# Refining a nanobody against a DUF488 domain-containing protein

The target is a DUF488 domain-containing protein from Microbacteriaceae.

Target sequence: MTTIHVKRIRDAADASDGTRILVNRLWPRGISKERAALTMWLKEITPSNELRKAYHGGELDADAFAAAYRGELEADDEARAEARVELRRLLAEHETVTLLFDAANTEFNHATVLREWILEGGLDATR

Starting nanobody, numbered sequentially rather than by an antibody scheme: QVQLVESGGGLVQAGGSLRLSCAASGITISNYILAWYRQDPGKQRALVARIGLAGLIYYDDSVKGRFTISRDNAKNTVHLQMNSLKPEDTAVYYCNALDYKELKEYWGQGTQVTVSS

Co-folded model of the target and the binder:
């Protein structure tokens, strides 16, 4: 059973993080590669720019954002499917995985939604 | 013109069953994420069940094993089978449909479910 954490990329890296995966579309400003200590940067698992803009612009509440992001994660598009394959491989190969994000709200963001979706069996329900 | 119309609510004794239906017009539900929410008086709406595009189903912990969400794409309807009802299930139940590409969300007007002890 792989343990899945979510954590701010700006927090110090620690050995307990295990496999460190950045789930931001853009590289976070002011973070060096050495400080990030990433195993992988999974850009294509992140919310679309359109979804991010709608949420930050106040057009969607948190529940609608989470539902729409789940829809994007389940969509049959090639780049997204490749990202799911990579994420599935990393979860199968490691005991602990940490999803790293750069968002102000640490209790709710795209990384917390992604973690919940994985735990709900989203990777098993998709190819 | 998009419309979601709930039906099947009503008064039922504890331990009984109800089947909620949501008929959609103006959209084809096969392209939508479908959900049931409920709202207690004076509280915010809370997610009860969701069925996604890939068939992934979520239930709130309080209803697992008692409620079943399903979709019928041919009839353009979504259902909530509610078994072993408890007084705590008393609420207005709302049907919800979300187009994840266009980011459009539709709500029904709601149907009252009242469970007497």
């Amino acid at each position: 059973m792989t343990t899945i954490h979510v954590k701010r990329i700006r927090d110090a890296a620690d050995a307990s993080d295990g496999t460190r995966i950045l789930v931001n579309r853009l590289w976070p400003r002011g973070i060096s590669k050495e400080r990030a200590a990433l195993t992988m940067w999974l850009k294509e698992i992140t919310p679309s720019n359109e979804l991010r803009k709608a949420y930050h612009g106040g057009e969607l509440d948190a529940d609608a954002f989470a539902a729409a992001y789940r829809g994007e994660l389940e969509a049959d598009d090639e780049a997204r499917a490749e990202a799911r394959v990579e994420l599935r491989r990393l979860l199968a190969e490691h005991e602990t995985v940490t999803l790293l994000f750069d968002a102000a709200n640490t209790e709710f963001n795209h990384a917390t939604v992604l973690r919940e979706w994985i735990l709900e069996g989203g990777l098993d329900a998709t190819r | 013109q998009v419309q979601l119309v709930e039906s099947g609510g009503g008064l039922v004794q504890a331990g009984g069953s109800l089947r909620l239906s949501c008929a959609a017009s103006g959209i084809t539900i096969s392209n939508y994420i479908l959900a049931w929410y409920r709202q207690d008086p004076g509280k915010q709406r809370a997610l009860v069940a969701r069925i996604g595009l890939a068939g992934l189903i979520y239930y709130d912990d309080s209803v697992k094993g008692r409620f079943t969400i399903s979709r019928d794409n041919a009839k353009n309807t979504v259902h909530l089978q509610m078994n072993s009802l408890k007084p705590e299930d008393t609420a207005v139940y709302y049907c919800n449909a979300l187009d994840y590409k266009e980011l459009k969300e539709y709500w029904g007007q709601g149907t009252q479910v009242t469970v007497s002890s």

All structures and binding outcomes here are computed predictions, and none comes from an experiment.

## Candidate 1: A54K + Y58M

A54K + Y58M, both in CDR2, is predicted to boost binding greatly over the starting design. The binder's A54 rests against target E74 and makes a backbone hydrogen bond to it. K54 loses that bond but keeps the packing and adds a salt bridge to target D76. Meanwhile, M58 settles against target E120, which Y58 only grazes. A positive charge plausibly suits the acidic patch, and flexible methionine may fit better than a rigid ring, but their contributions cannot be separated. Both are carried forward.

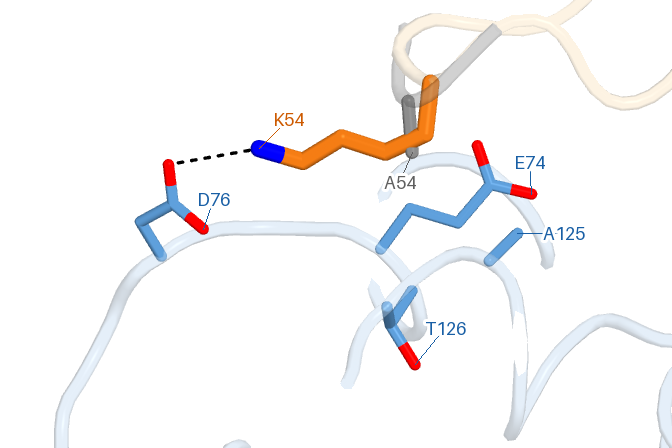
A54K, with the old side chain in gray, the new one in orange, and target E74, D76, A125 and T126 in blue. The close-ups each come from a single predicted structure, whose polar contacts are dashed; only those that persist from model to model count as bonds in the text.

## Candidate 2: M58Q + L103W

With M58Q + L103W, the nanobody is expected to be a weaker binder than the best design so far. Q58 hydrogen-bonds to target E120 and also reaches target R70. In CDR3, W103 spreads over target E50, L51, A54 and L60, where leucine meets only L51. These added contacts do not explain the decline, and both substitutions are dropped.

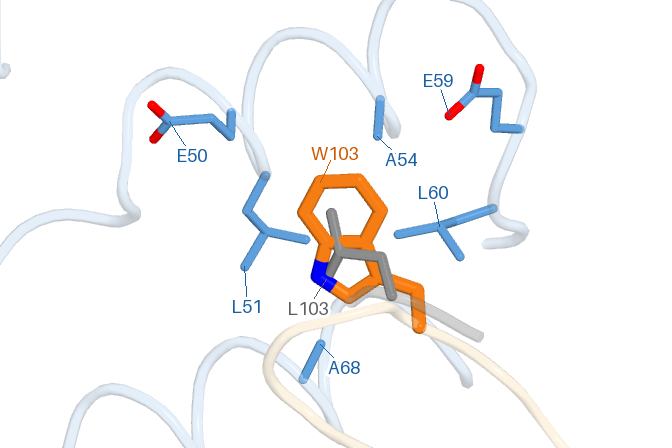
L103W beside target E50, L51, A54 and L60.

## Candidate 3: L56F

L56F, in CDR2, is predicted to diminish binding sharply. Leucine lies against target E120, G121 and G122, whereas the phenylalanine variant yields no reliable model of the complex. Glycines let a side chain approach the backbone closely, so there may be too little room for a ring. L56 stays.

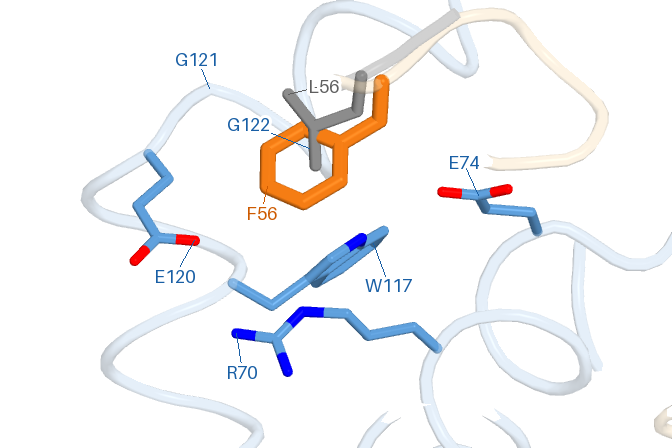
L56F near target W117, E120, G121 and G122.

## Candidate 4: K54N

The K54N variant is expected to be a much weaker binder. It cannot be placed on the target with confidence, so its contacts are unknown. Asparagine is shorter than lysine and uncharged, which suggests that the salt bridge to target D76 matters. K54 is retained.

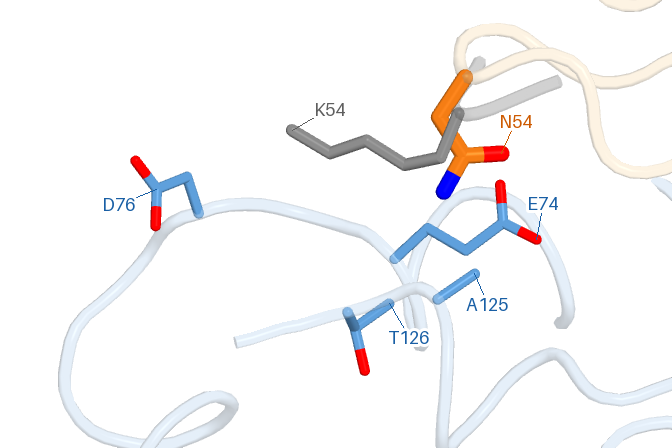
K54N alongside target E74 and D76.

## Candidate 5: M58F + L103V

Together, M58F + L103V are predicted to diminish binding greatly. F58 only skims target E120, much as the original tyrosine does, hinting that aromatic rings fit poorly here. V103 keeps leucine's contact with target L51 and adds A54 and L60. Either substitution could be responsible, and neither is kept.

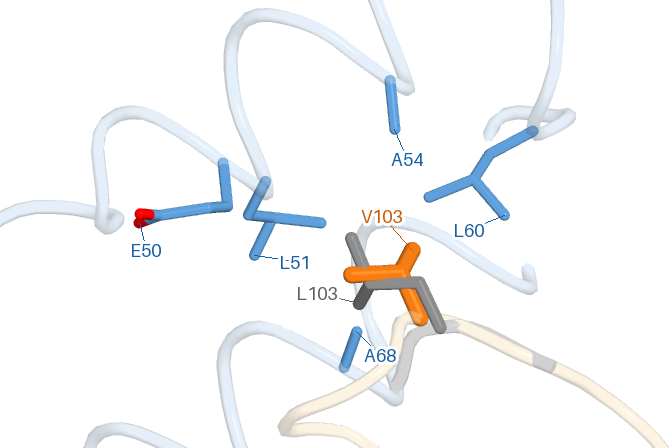
L103V with target E50, L51, A54 and L60.

## Candidate 6: L98V

L98V, in CDR3, is expected to make a stronger binder. Valine covers target A67 and A68 just as leucine does, and the gains appear elsewhere: binder L53 now packs against target E74, and binder L56 against target W117 and A125. A shorter side chain facing this alanine-rich helix may let CDR2 seat more closely. This becomes the best design so far.

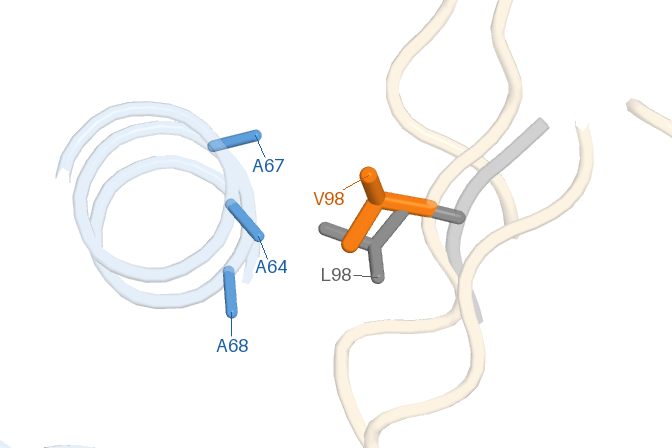
L98V facing target A64, A67 and A68.

## Candidate 7: V98Y + E105Q

The CDR3 pair V98Y + E105Q is predicted to diminish binding severely. Y98 still meets target A67 and A68, while Q105 removes a negative charge near target D61 without forming a lasting contact. However, binder Y37, L53 and L56 lose their packing against target D63, E74 and A125, respectively. The bulky tyrosine may wedge the surfaces apart, although this candidate does not isolate it. The pair is discarded.

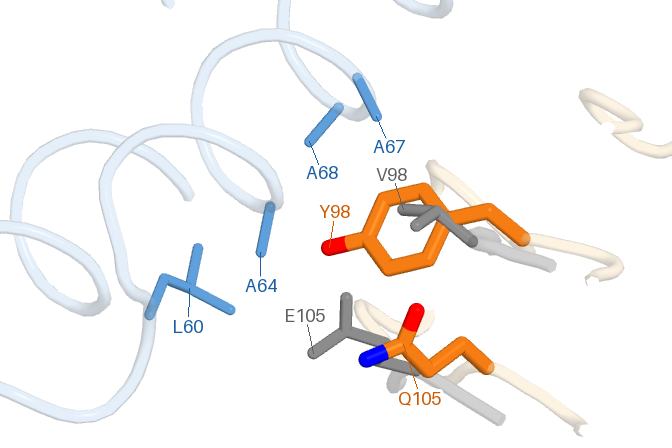
V98Y + E105Q near target L60, A64, A67 and A68.

## Candidate 8: L53S + V98I

L53S + V98I gives what is expected to be a far weaker binder. In CDR2, L53 lies against target G71 and E74, with a backbone hydrogen bond to the latter, whereas serine scarcely reaches E74. I98 contacts target A64 and A67 instead of A67 and A68, and binder L56 slips off target E120, G121 and A125. Lost hydrophobic surface at 53 or extra bulk at 98 could each unsettle CDR2. Neither substitution is adopted.

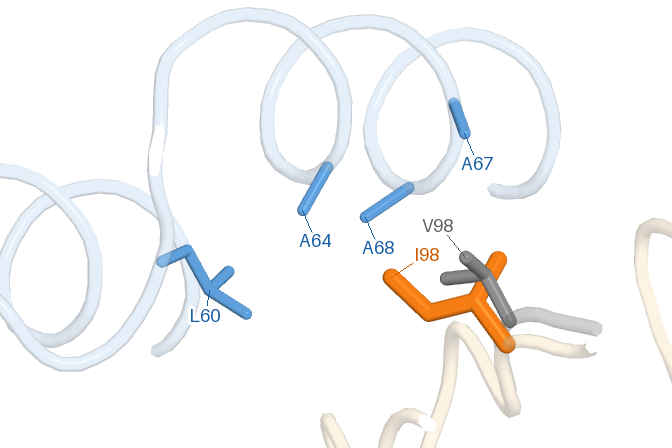
V98I beside target L60, A64, A67 and A68.

## Candidate 9: I33V

I33V, in CDR1, is predicted to leave binding about the same. Isoleucine touches target A67 and G71, while valine, one carbon smaller, reaches only A67. That contact with G71 therefore seems to add little. The best design so far keeps I33.

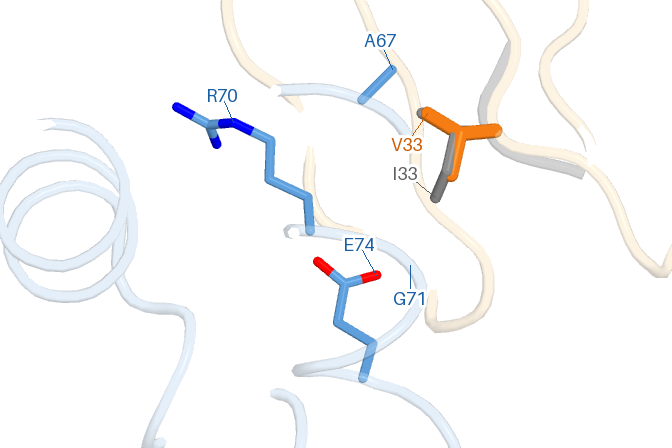
I33V with target A67, R70, G71 and E74.

## Candidate 10: V98A

With V98A, the design is expected to be a much weaker binder. No dependable bound arrangement emerges, but alanine's methyl group is probably too short to replace valine's packing against target A67 and A68. Trimming this position appears to help only up to a point, and V98 remains.

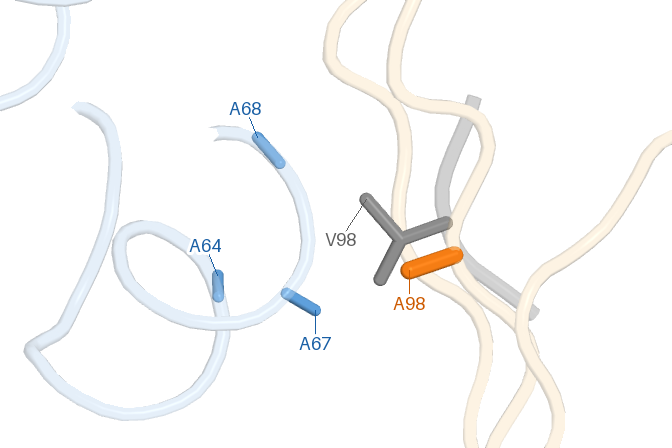
V98A opposite target A64, A67 and A68.

## Candidate 11: I57T + E105Q

I57T + E105Q is predicted to boost binding. Position 57, in CDR2, makes no persistent target contact as either residue. Binder E105 sits close to the similarly charged target D61, while neutral Q105 just brushes target D61 and A64. Relief of repulsion is a plausible explanation, though T57 could act indirectly. Binder L56 loses its contact with target W117, yet both substitutions enter the best design so far. Since E105Q is tolerated here, V98Y looks the likelier problem in candidate 7.

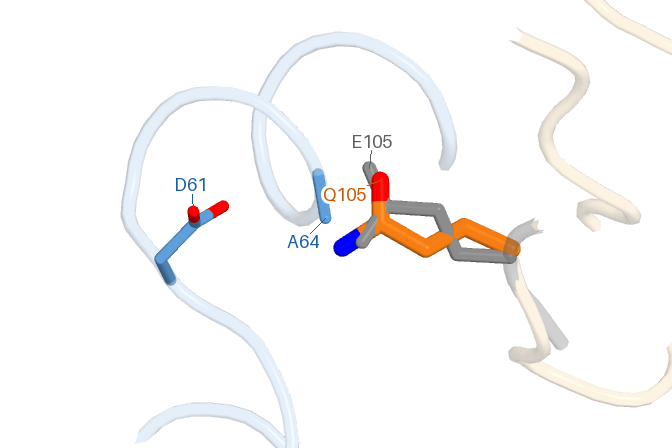
E105Q next to target D61 and A64.

## Candidate 12: R50G + Y100M

Combining R50G + Y100M is predicted to diminish binding greatly. In CDR2, R50 lies against target A67 and R70 despite sharing R70's positive charge, and glycine removes the packing along with the repulsion. In CDR3, M100 retains tyrosine's contacts with target A68 and G71 but misses E72 and A75. Binder L53 also loses its hold on target G71 and E74. New contacts from binder L56, M58 and L103 apparently cannot compensate, so R50 and Y100 stay.

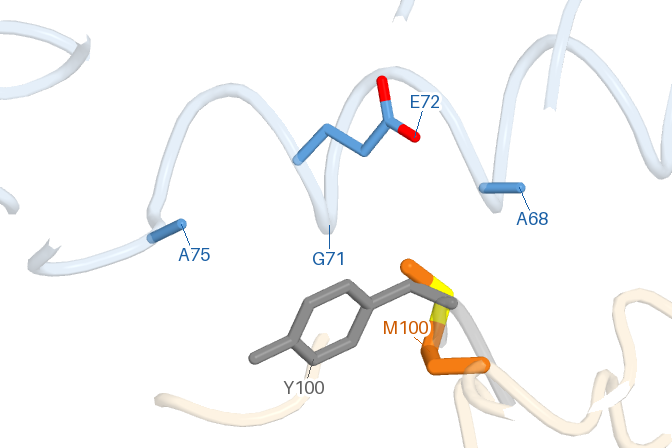
Y100M against target A68, G71, E72 and A75.

## Candidate 13: R50F + V98F

The design carrying R50F + V98F is expected to be a far weaker binder. F50 keeps contact with target R70 but loses A67. F98 also leaves target A67, touching L60, A64 and A68. Binder K54 gains a backbone hydrogen bond to target E74, while framework Y37 parts from target D63. The rings may shift the nanobody on the helix, and neither is carried forward.

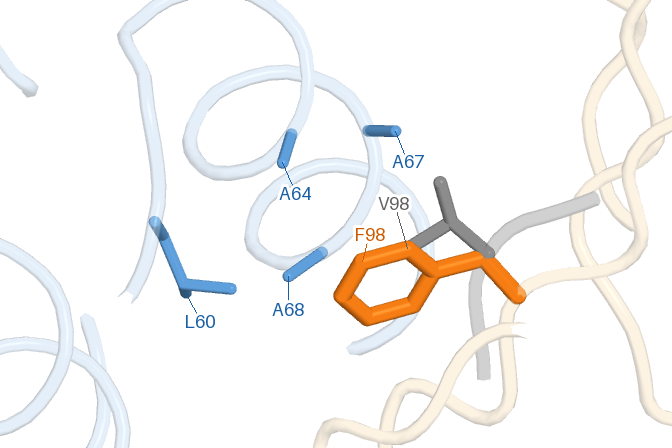
V98F among target L60, A64, A67 and A68.

## Candidate 14: V98F

On its own, V98F is predicted to diminish binding. Phenylalanine keeps valine's contacts with target A67 and A68 and adds A64, but binder L103 loses target E50. This fits the idea that bulk at 98 disturbs neighboring packing. The decline is milder than in candidate 13, suggesting that R50F carries its own cost there. Valine is kept.

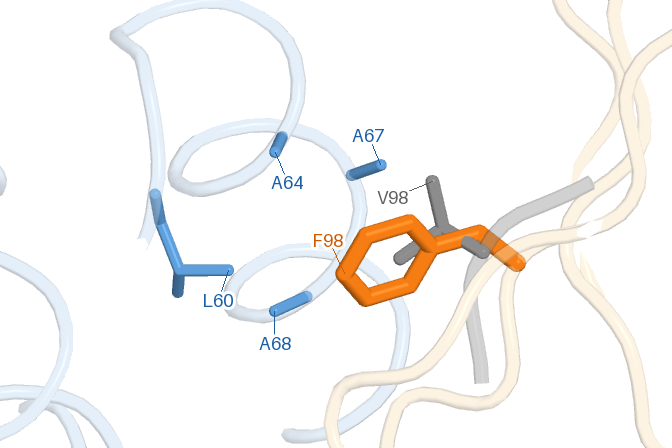
V98F with target L60, A64, A67 and A68.

## Candidate 15: G52T + Y100L

G52T + Y100L is expected to yield a weaker binder. In CDR2, T52 packs against and hydrogen-bonds to target E74, which glycine hardly contacts, and binder K54 gains hydrogen bonds to E74 too. However, L100 lacks tyrosine's reach to target E72 and A75, binder I33 and L53 leave target G71, and binder R50 stops packing against target R70. The lost packing may outweigh the new bonds, and the pair is set aside.

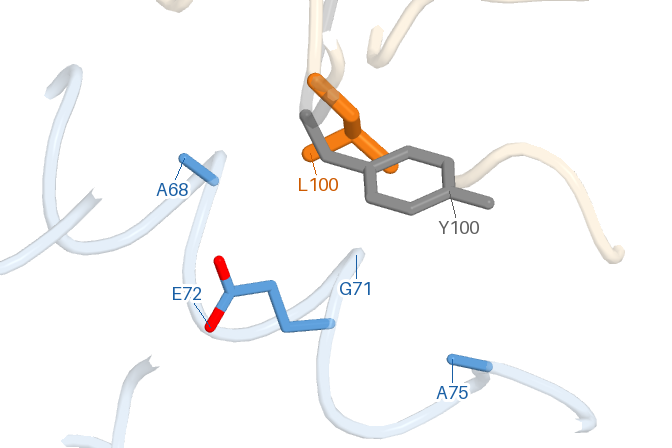
Y100L near target A68, G71, E72 and A75.

## The final design and what the target favors

The best design overall is candidate 11, which carries A54K + I57T + Y58M + L98V + E105Q. It has a confidently modelled interface and is expected to be a much stronger binder than the starting nanobody.

Final sequence: QVQLVESGGGLVQAGGSLRLSCAASGITISNYILAWYRQDPGKQRALVARIGLKGLTMYDDSVKGRFTISRDNAKNTVHLQMNSLKPEDTAVYYCNAVDYKELKQYWGQGTQVTVSS

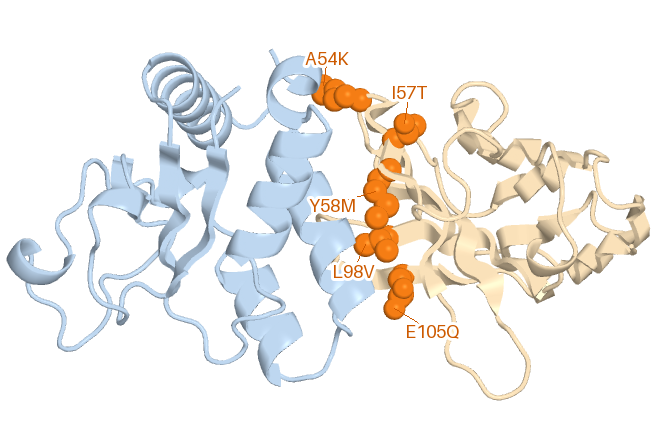
The whole final complex, with the target in pale blue, the binder in pale orange, and side chains that differ from the start as orange spheres.

The predictions favor close packing along the target helix that presents A67, A68 and G71. On the binder, that means a compact valine at 98, tyrosine at 100 reaching target E72 and A75, leucine at 53, and isoleucine or valine at 33. Binder R50 seems worth keeping despite its charge, though positions 50, 53 and 100 are only varied alongside other substitutions. Binder Y37 and L103 extend the interface to target D63 and to E50 and L51, respectively.

Beyond that helix, the predictions favor binder K54 paired with target D76, L56 against the target's E120 to G122 stretch, and probably a flexible methionine at 58 and a neutral residue at 105, near target D61. They disfavor aromatic rings at binder positions 56 and 98, and possibly at 50 and 58, as well as shrinking 98 to alanine or giving up the lysine at 54. Added contacts alone do not assure better predicted binding, so the safer substitutions appear to be those that preserve the fit across the whole interface.